# Fitting a nanobody to a helix and its flanking loops on a DUF2845 protein

This site asks a binder for two kinds of chemistry at once. A short helix mixes greasy side chains with polar and charged ones, while the loops beside it offer a lysine, a glutamine and the exposed backbone of glycines. A binder has to cover the nonpolar surface without stranding polar groups. The target is a DUF2845 domain-containing protein from Alteromonadaceae, and the binder is a nanobody. All structures and effects here come from computation, with nothing measured in the lab.

Target sequence: MRYFGVLFILFSLTAFAQDTNRVSNIKCKGGWVTSGTSKLEVISYCGQPKYTDVTSGDNMVKSEDLLYTIKRKDYIISFSNGKVVHMGTIK

Starting nanobody: QVQLQESGGGLVQPGGSLRLSCAASGSDVSGAIVGWYRQAPGKQREPVAISLTNGNLLYAEPVKGRFTISRDNAQNKVYLQMNSLKPEDTAVYYCWLNSDDDDDISWGQGTQVTVSS

Predicted complex (target, then binder):
């Protein structure tokens, strides 16, 4: 019985299945993160992310997600071309 | 208390080089995220370079390929090597340090870099 193939599918599901409740702002130690904040500003304000995922790497648009845990809440901050375009909480 | 002291700024011609130094005390750079911001006259402070604890280096687009951030954990220092300097690089440069042991980000006083013929 080859159950290891299912394990690889679970890794794909973590990158795909993130569902979030949108927030407009995130308060980090160094300041507020809003739409349009640069990736470098986010990292300087919020520290090292728990996880980084590149969601698209095409020639014209680079998309990334950063995961932060702040006061026991998990946030996903999503970037397009190095600027915040979406922020949300995970339960 | 964490204190950061920048040095190495000055007047340089376009195409020239400068090396900025940042001496840290009260916290170890080896366990912290460190970096450089700059503020040009009439502009908001903007990030330049970040060194993560895992060794990854991040740069703002205008400085990629020209600037290099590095650290000396033994001397508790952070550096910014600036090559191929342009007039638009003229700014006050600030070192900063973000440690999990501290409630606030630490900032230096700044060092002036002027690129002018």
């Amino acid at each position: 019985m080859r159950y290891f193939g299912v394990l690889f599918i679970l890794f794909s599901l973590t990158a795909f299945a993130q569902d979030t409740n949108r927030v407009s702002n995130i308060k980090c130690k160094g300041g507020w993160v809003t739409s349009g904040t640069s990736k470098l500003e986010v990292i300087s304000y919020c520290g090292q992310p728990k996880y980084t995922d590149v969601t698209s790497g095409d020639n014209m648009v680079k998309s990334e997600d950063l995961l932060y845990t702040i006061k026991r809440k998990d946030y996903i901050i999503s970037f397009s071309n190095g600027k915040v375009v979406h922020m949300g909480t995970i339960k | 208390q964490v204190q950061l002291q920048e040095s190495g700024g000055g007047l340089v011609q376009p195409g020239g080089s400068l090396r900025l130094s940042c001496a840290a005390s009260g916290s170890d750079v080896s366990g912290a995220i460190v970096g450089w911001y700059r503020q040009a006259p009439g502009k908001q402070r903007e990030p330049v370079a970040i060194s993560l604890t895992n060794g990854n280096l991040l740069y703002a687009e205008p400085v990629k390929g020209r600037f290099t951030i590095s650290r000396d954990n033994a001397q508790n220092k952070v550096y910014l090597q600036m090559n191929s300097l342009k007039p638009e690089d003229t700014a006050v440069y600030y070192c900063w340090l973000n440690s999990d042991d501290d409630d606030d980000i630490s900032w230096g006083q700044g060092t002036q870099v002027t690129v002018s013929s």

Numbering is sequential along each chain, with no antibody scheme. Mutations are always in the binder, and each step is made on the current lead, the best design so far. The site comprises the target's helix from K39 to C46 and its loop residues K29, G30, G47 and Q48.

## CDR2 and the middle of CDR3

The first step is N56E, at a CDR2 position with no steady target contact. In this binder, the mutation is predicted to boost binding, so it enters the lead. E56 makes no steady contact either. A longer-range attraction to the target's lysines is conceivable, but the contacts don't explain the gain.

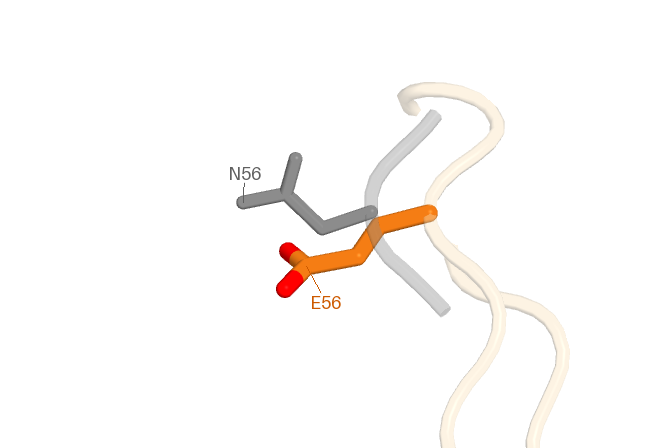
N56E, with no target residue near enough to draw; close-ups show the old side chain in gray, the new one in orange and target residues in blue. Throughout, dashed lines are the polar contacts of just the one model drawn; a bond that most other predictions lack is treated as absent in the text.

Next comes I50L/D102E. In CDR2, I50 rests against target L40, I43 and S44, while D102 in CDR3 makes a backbone hydrogen bond with target K29. Carrying this pair, the binder is probably no different from the current lead, which stays. Both positions keep their contacts, and binder L52 picks up target Q48. Each swap preserves the side chain's character, which may be why little changes.

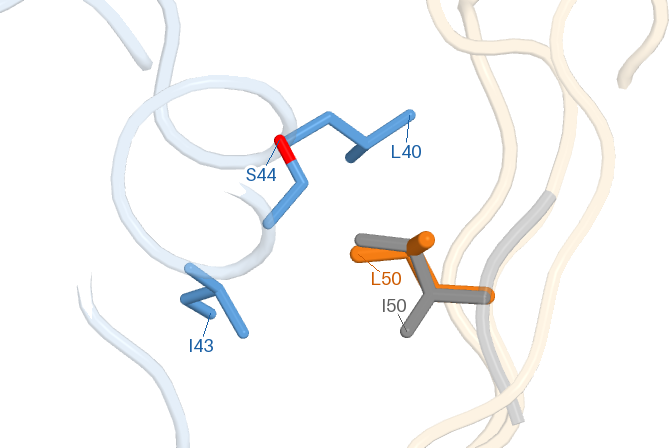
I50L beside target L40, I43 and S44.

T53I replaces a CDR2 threonine that has no steady contact in the current lead. Once it is in place, the binder is expected to hold the target as before, and the mutation is dropped. I53 forms a backbone hydrogen bond with target Q48, but that bond has no obvious need for a greasy side chain.

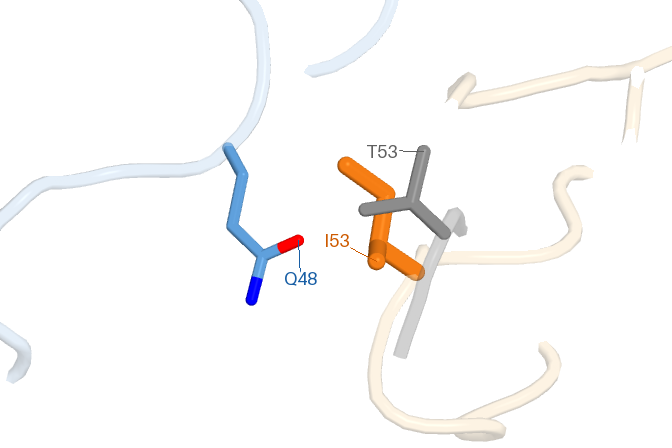
T53I beside target Q48.

D103M changes a CDR3 aspartate that only grazes target K29. The prediction is reduced binding. Methionine settles against target C28, K29 and C46, but the pose shifts. Binder I33 and L52 reach target I43, and E56 forms a salt bridge with target K39, while I33 leaves target G47 and binder N98 and S99 lose their hydrogen bonds to target K29. The new packing seems poor compensation for those bonds.

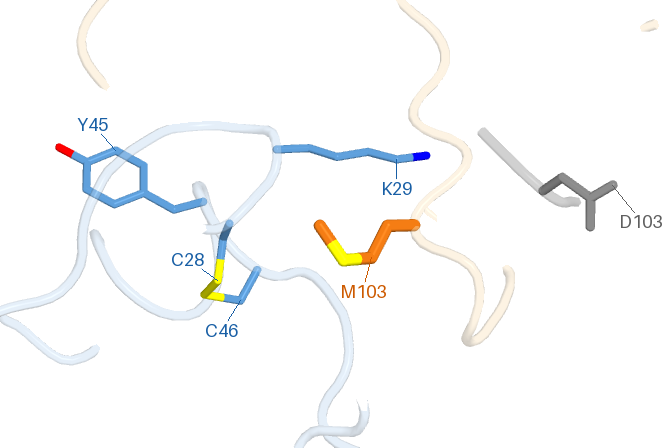
D103M with target C28, K29, Y45 and C46, the old binder laid onto the new pose.

Now I50L is tested alone, at the position facing target L40, I43 and S44. With leucine there, the binder probably matches the current lead, so I50 stays. L50 covers the same residues, and binder L52 gains contact with target I43 and Q48. This helix patch apparently accepts either isomer.

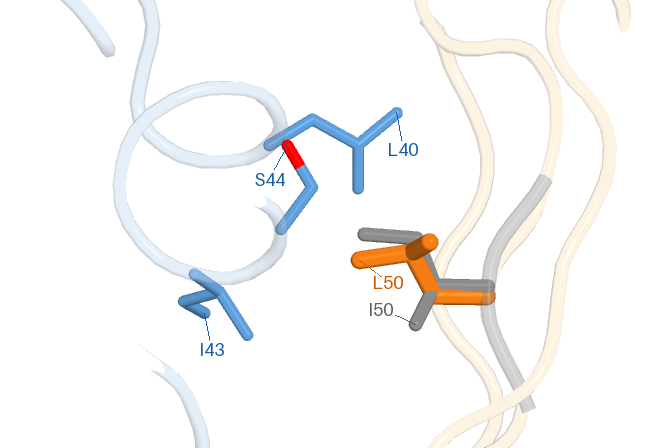
I50L against target L40, I43 and S44.

## Around the target's G47 and Q48

I33N/I105T makes two isoleucines polar. I33 in CDR1 lies on target G47 and Q48, and I105 in CDR3 lies on target K29 and G30. Once both are changed, the binder is predicted to bind far more loosely. No reliable pose emerges, so there are no new contacts to read. Lost nonpolar packing is a reasonable suspect, but this step cannot say at which position.

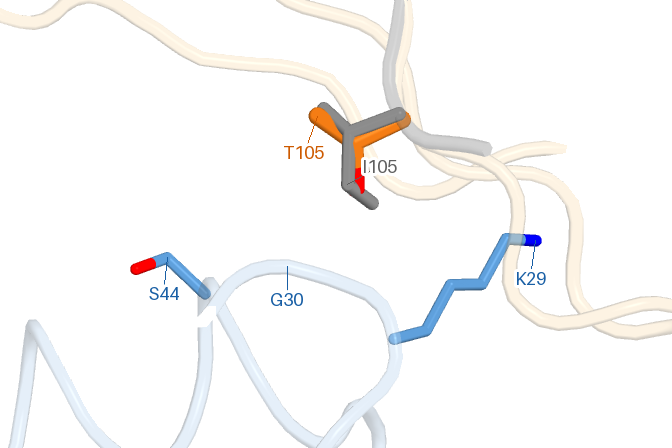
I105T with target K29, G30 and S44, the variant laid onto the earlier design's pose.

D100L replaces a CDR3 aspartate with no steady target contact. In the model, it reduces binding sharply. L100 lies against target Q48, binder L52 reaches target I43, and binder E56 and L58 engage target K39. However, framework Y37 loses its hydrogen bond to target S44, and N98 and S99 lose theirs to target K29. As with D103M, a new greasy contact appears to cost the binder its polar anchoring.

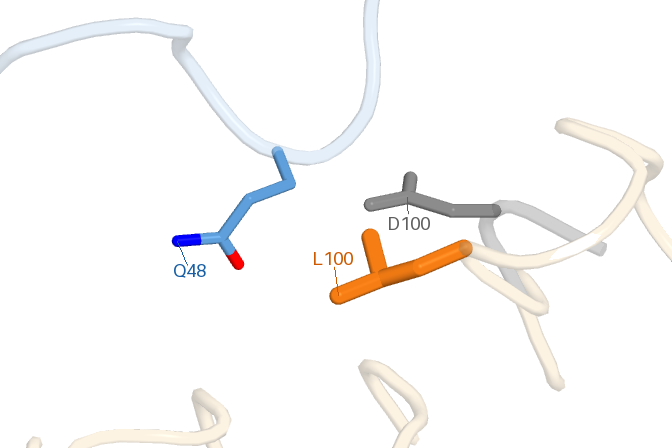
D100L with target Q48, the old binder laid onto the new pose.

I33R/I50V alters the residue over target G47 and Q48 together with the one over target L40, I43 and S44. Carrying both, the binder is probably much weaker than the current lead, and it finds no dependable pose. Arginine may be too bulky for this loop, or valine too short for the helix. Neither is tested separately.

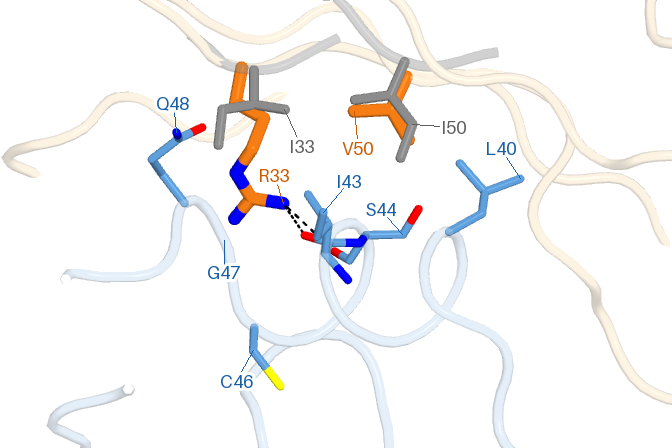
I33R/I50V with target L40, I43, S44, C46, G47 and Q48.

I33N now comes alone, again replacing the isoleucine on target G47 and Q48. Once it is made, the binder is predicted to bind more tightly, and N56E/I33N becomes the lead. N33 only brushes those residues, while binder L52 gains packing on target I43. A less bulky residue may let the neighbors seat better. The result also points to I105T as the trouble in the earlier pair, at least alongside N33.

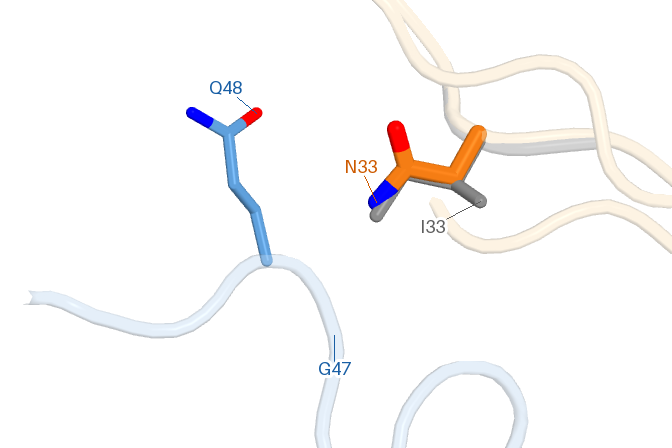
I33N beside target G47 and Q48.

N54E changes a CDR2 asparagine that leans on target Q48. In this binder, it is computed to reduce binding greatly. E54 still leans on Q48, so the contacts offer no explanation. One possibility is that a charge is costly to shield from water where a neutral amide sits comfortably.

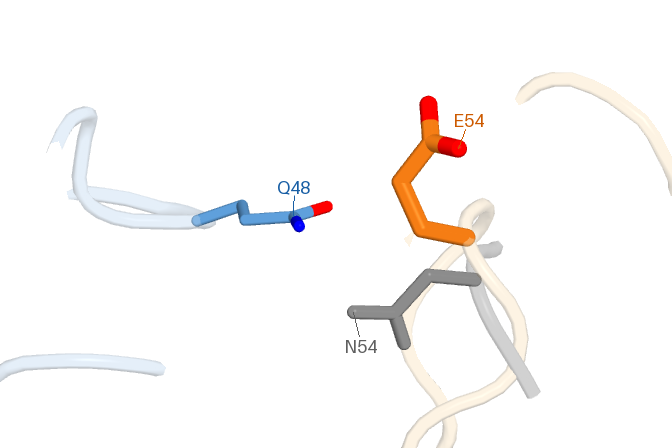
N54E beside target Q48.

## CDR3 against the target's K29 and G30

I105Q replaces the isoleucine covering target K29 and G30. Carrying it, the binder is probably far weaker than the current lead. Q105 has no steady contact and the pose shifts. Binder W96 leaves target S44, L52 leaves target I43, and P47 slides from target E41 to S44. A hydrogen bond from N33 to target Q48 and the E56 salt bridge to target K39 appear, without rescuing it. A lysine's hydrocarbon stem and a glycine offer a fairly nonpolar surface, which would explain why both glutamine and threonine fare badly here.

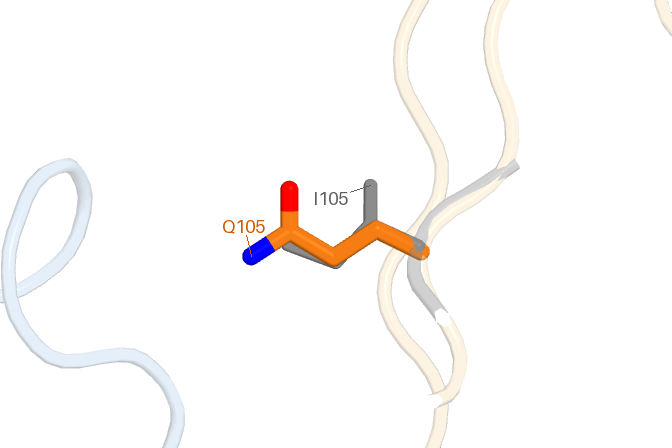
I105Q, the old binder laid onto the new pose, with no target residue near enough to draw.

D102L removes the charge from a residue that makes a backbone hydrogen bond with target K29. Once leucine is in, the modelled binding is as before, and the lead stands. The bond survives, as it does with glutamate, suggesting that the main chain does the work at this position.

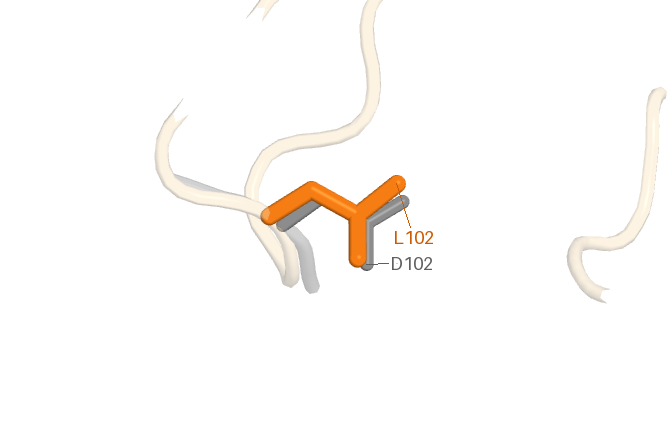
D102L, with no target residue near enough to draw.

D103E lengthens the aspartate that grazes target K29. It is not predicted to alter binding and is left out. E103 stays just as peripheral. Unlike methionine, an acid presumably remains content in water and leaves the pose alone.

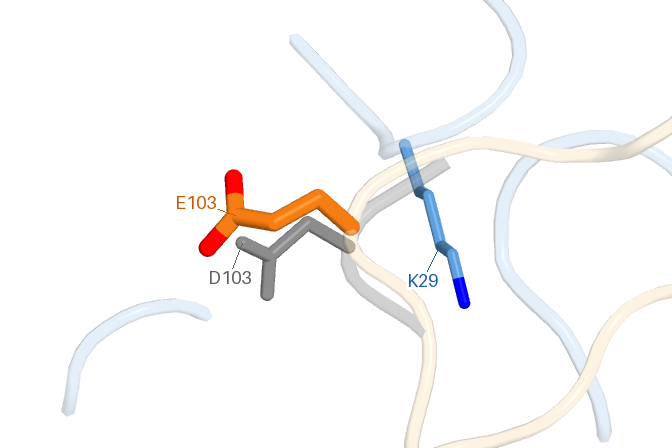
D103E near target K29.

N98S shortens a CDR3 residue that both hydrogen-bonds to target K29 and packs against it. Carrying serine, the binder is probably on a par with the current lead, so N98 stays. S98 keeps the hydrogen bond and gives up the packing, which suggests that the bond matters more.

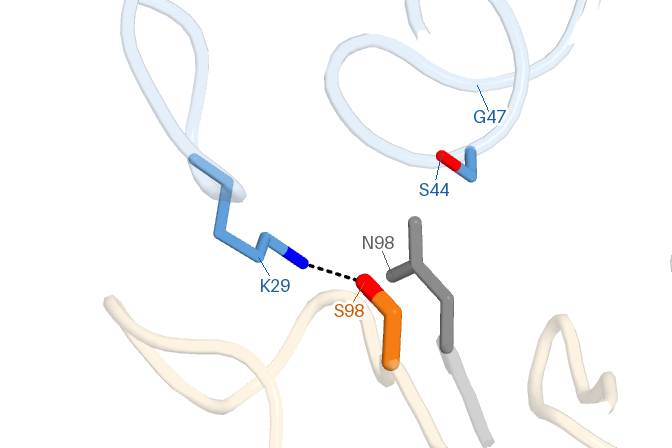
N98S with target K29, S44 and G47.

## The CDR2 flank and the edges of the site

T53R replaces a threonine now in faint contact with target Q48. Once arginine is there, the binder is expected to bind more loosely. R53 also barely reaches Q48, so the contacts don't account for the loss. Added positive charge near a lysine-bearing site could contribute.

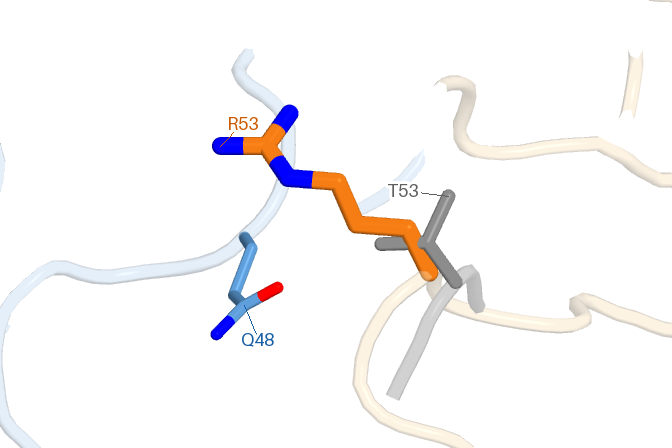
T53R near target Q48.

L58R/Y59V changes CDR2 neighbors: L58 sits on target L40 and I43, and Y59 skims target L40. In this binder, the pair is predicted to reduce binding severely, leaving no trustworthy pose. Arginine would put a charge on a greasy patch near target K39, though losing the tyrosine could matter too.

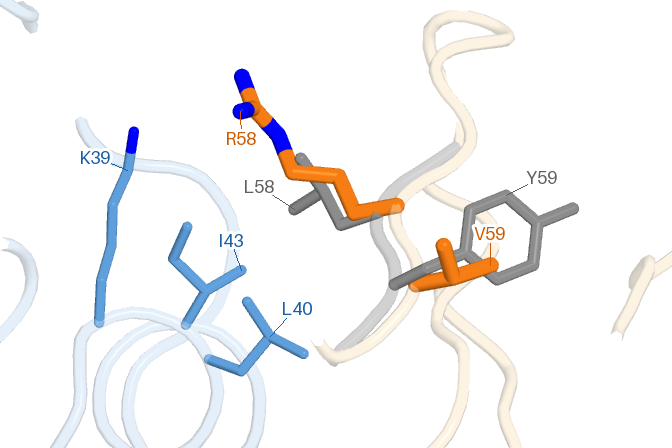
L58R/Y59V with target K39, L40 and I43, the variant laid onto the earlier design's pose.

D104Q/I105Q changes an aspartate that grazes target K29 and the isoleucine on target K29 and G30. Carrying both, the binder is probably weaker than the current lead. Q104 has no steady contact, and Q105 just brushes target S44. The pose shifts: P47 moves from target E41 to S44, W96 leaves target S44, and N98 loses its hydrogen bond to target K29. E56 pairs with target K39 but also approaches the like charge of target E64. Much of this resembles I105Q alone, again suggesting that position 105 helps hold the pose.

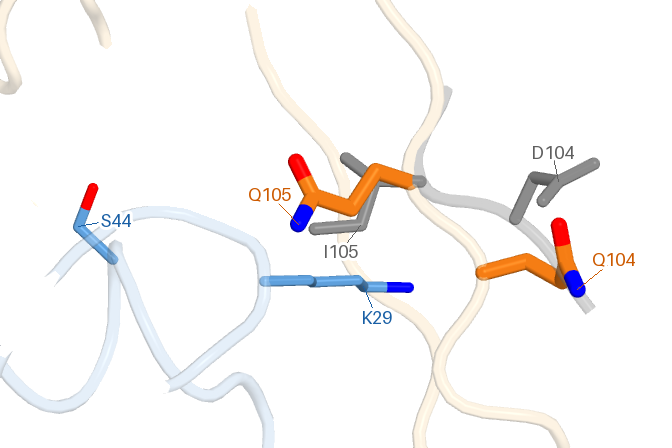
D104Q/I105Q with target K29 and S44, the old binder laid onto the new pose.

N33V/I105V puts valine in place of the asparagine brushing target G47 and Q48 and the isoleucine on target K29 and G30. Once both are in, the binder is predicted to bind more tightly, and this becomes the lead. V33 packs against G47 and Q48, and V105 keeps its hold on K29 and G30. Binder T53 now packs on target Q48 and hydrogen-bonds to it, including through backbone. Some helix contact goes, as I50 leaves target S44 and L52 and L58 leave target I43. Compact nonpolar residues may let the binder settle toward Q48, but neither mutation can be credited alone.

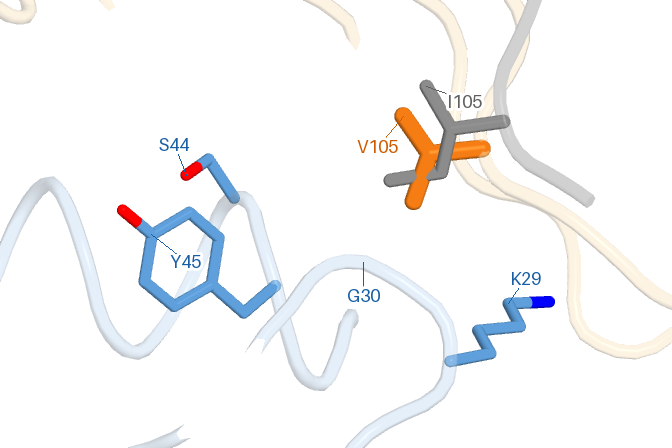
I105V with target K29, G30, S44 and Y45.

D103E is tried on this new lead, where D103 still grazes target K29. It is again predicted to leave binding unchanged and is not kept. E103 makes the same marginal contact, so the extra length seems to buy nothing.

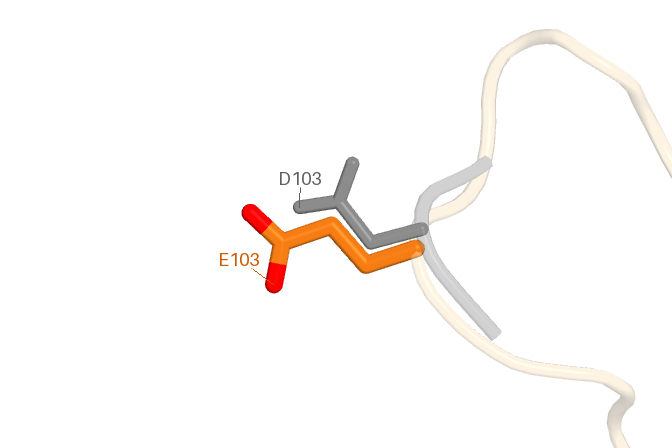
D103E, with no target residue near enough to draw.

## What this target wants

The best design overall is I33V/N56E/I105V relative to the start. It is predicted to bind far better than the starting nanobody, with a confidently modelled interface.

Final nanobody: QVQLQESGGGLVQPGGSLRLSCAASGSDVSGAVVGWYRQAPGKQREPVAISLTNGELLYAEPVKGRFTISRDNAQNKVYLQMNSLKPEDTAVYYCWLNSDDDDDVSWGQGTQVTVSS

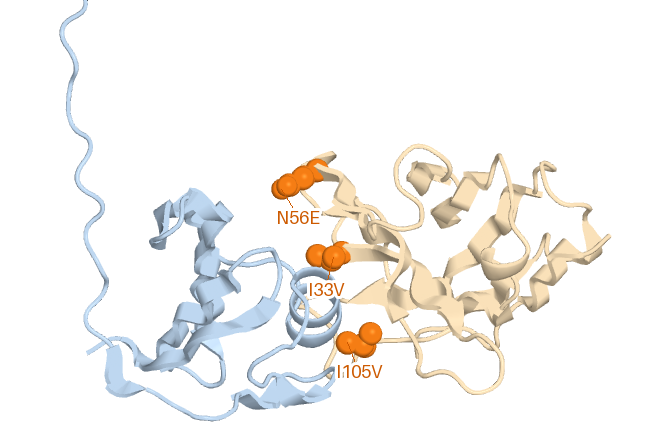
The final complex, with the target in pale blue, the binder in pale orange and side chains that differ from the start as orange spheres.

On the helix, the predictions favor nonpolar cover for target L40 and I43, supplied by isoleucine or leucine at binder position 50, with L58 also on L40. Binder P47 lies on target L40 and E41, while W96 and Y37 meet target S44, the tyrosine with a hydrogen bond. These last three positions are never mutated, so their best chemistry is untested.

At the loops, the predictions favor a compact residue at 33, valine or asparagine, over target G47 and Q48. Position 105 does best with valine or isoleucine on target K29 and G30. Binder L52 and T53 complete the hold on target Q48. Target K29 takes hydrogen bonds from a small polar residue at 98 and backbone bonds involving 99 and 102, the latter tolerating quite different side chains. In the final design, N98 also bonds to the backbone of target S44 and Y45. Glutamate is favored at 56, although its salt bridge to target K39 appears only in variants predicted to be weaker.

The predictions argue against polar residues at 105, glutamate at 54, arginine at 53, and the pairs I33R/I50V and L58R/Y59V. They also disfavor greasy replacements at 100 and 103, where extra packing comes with the loss of hydrogen bonds to target K29.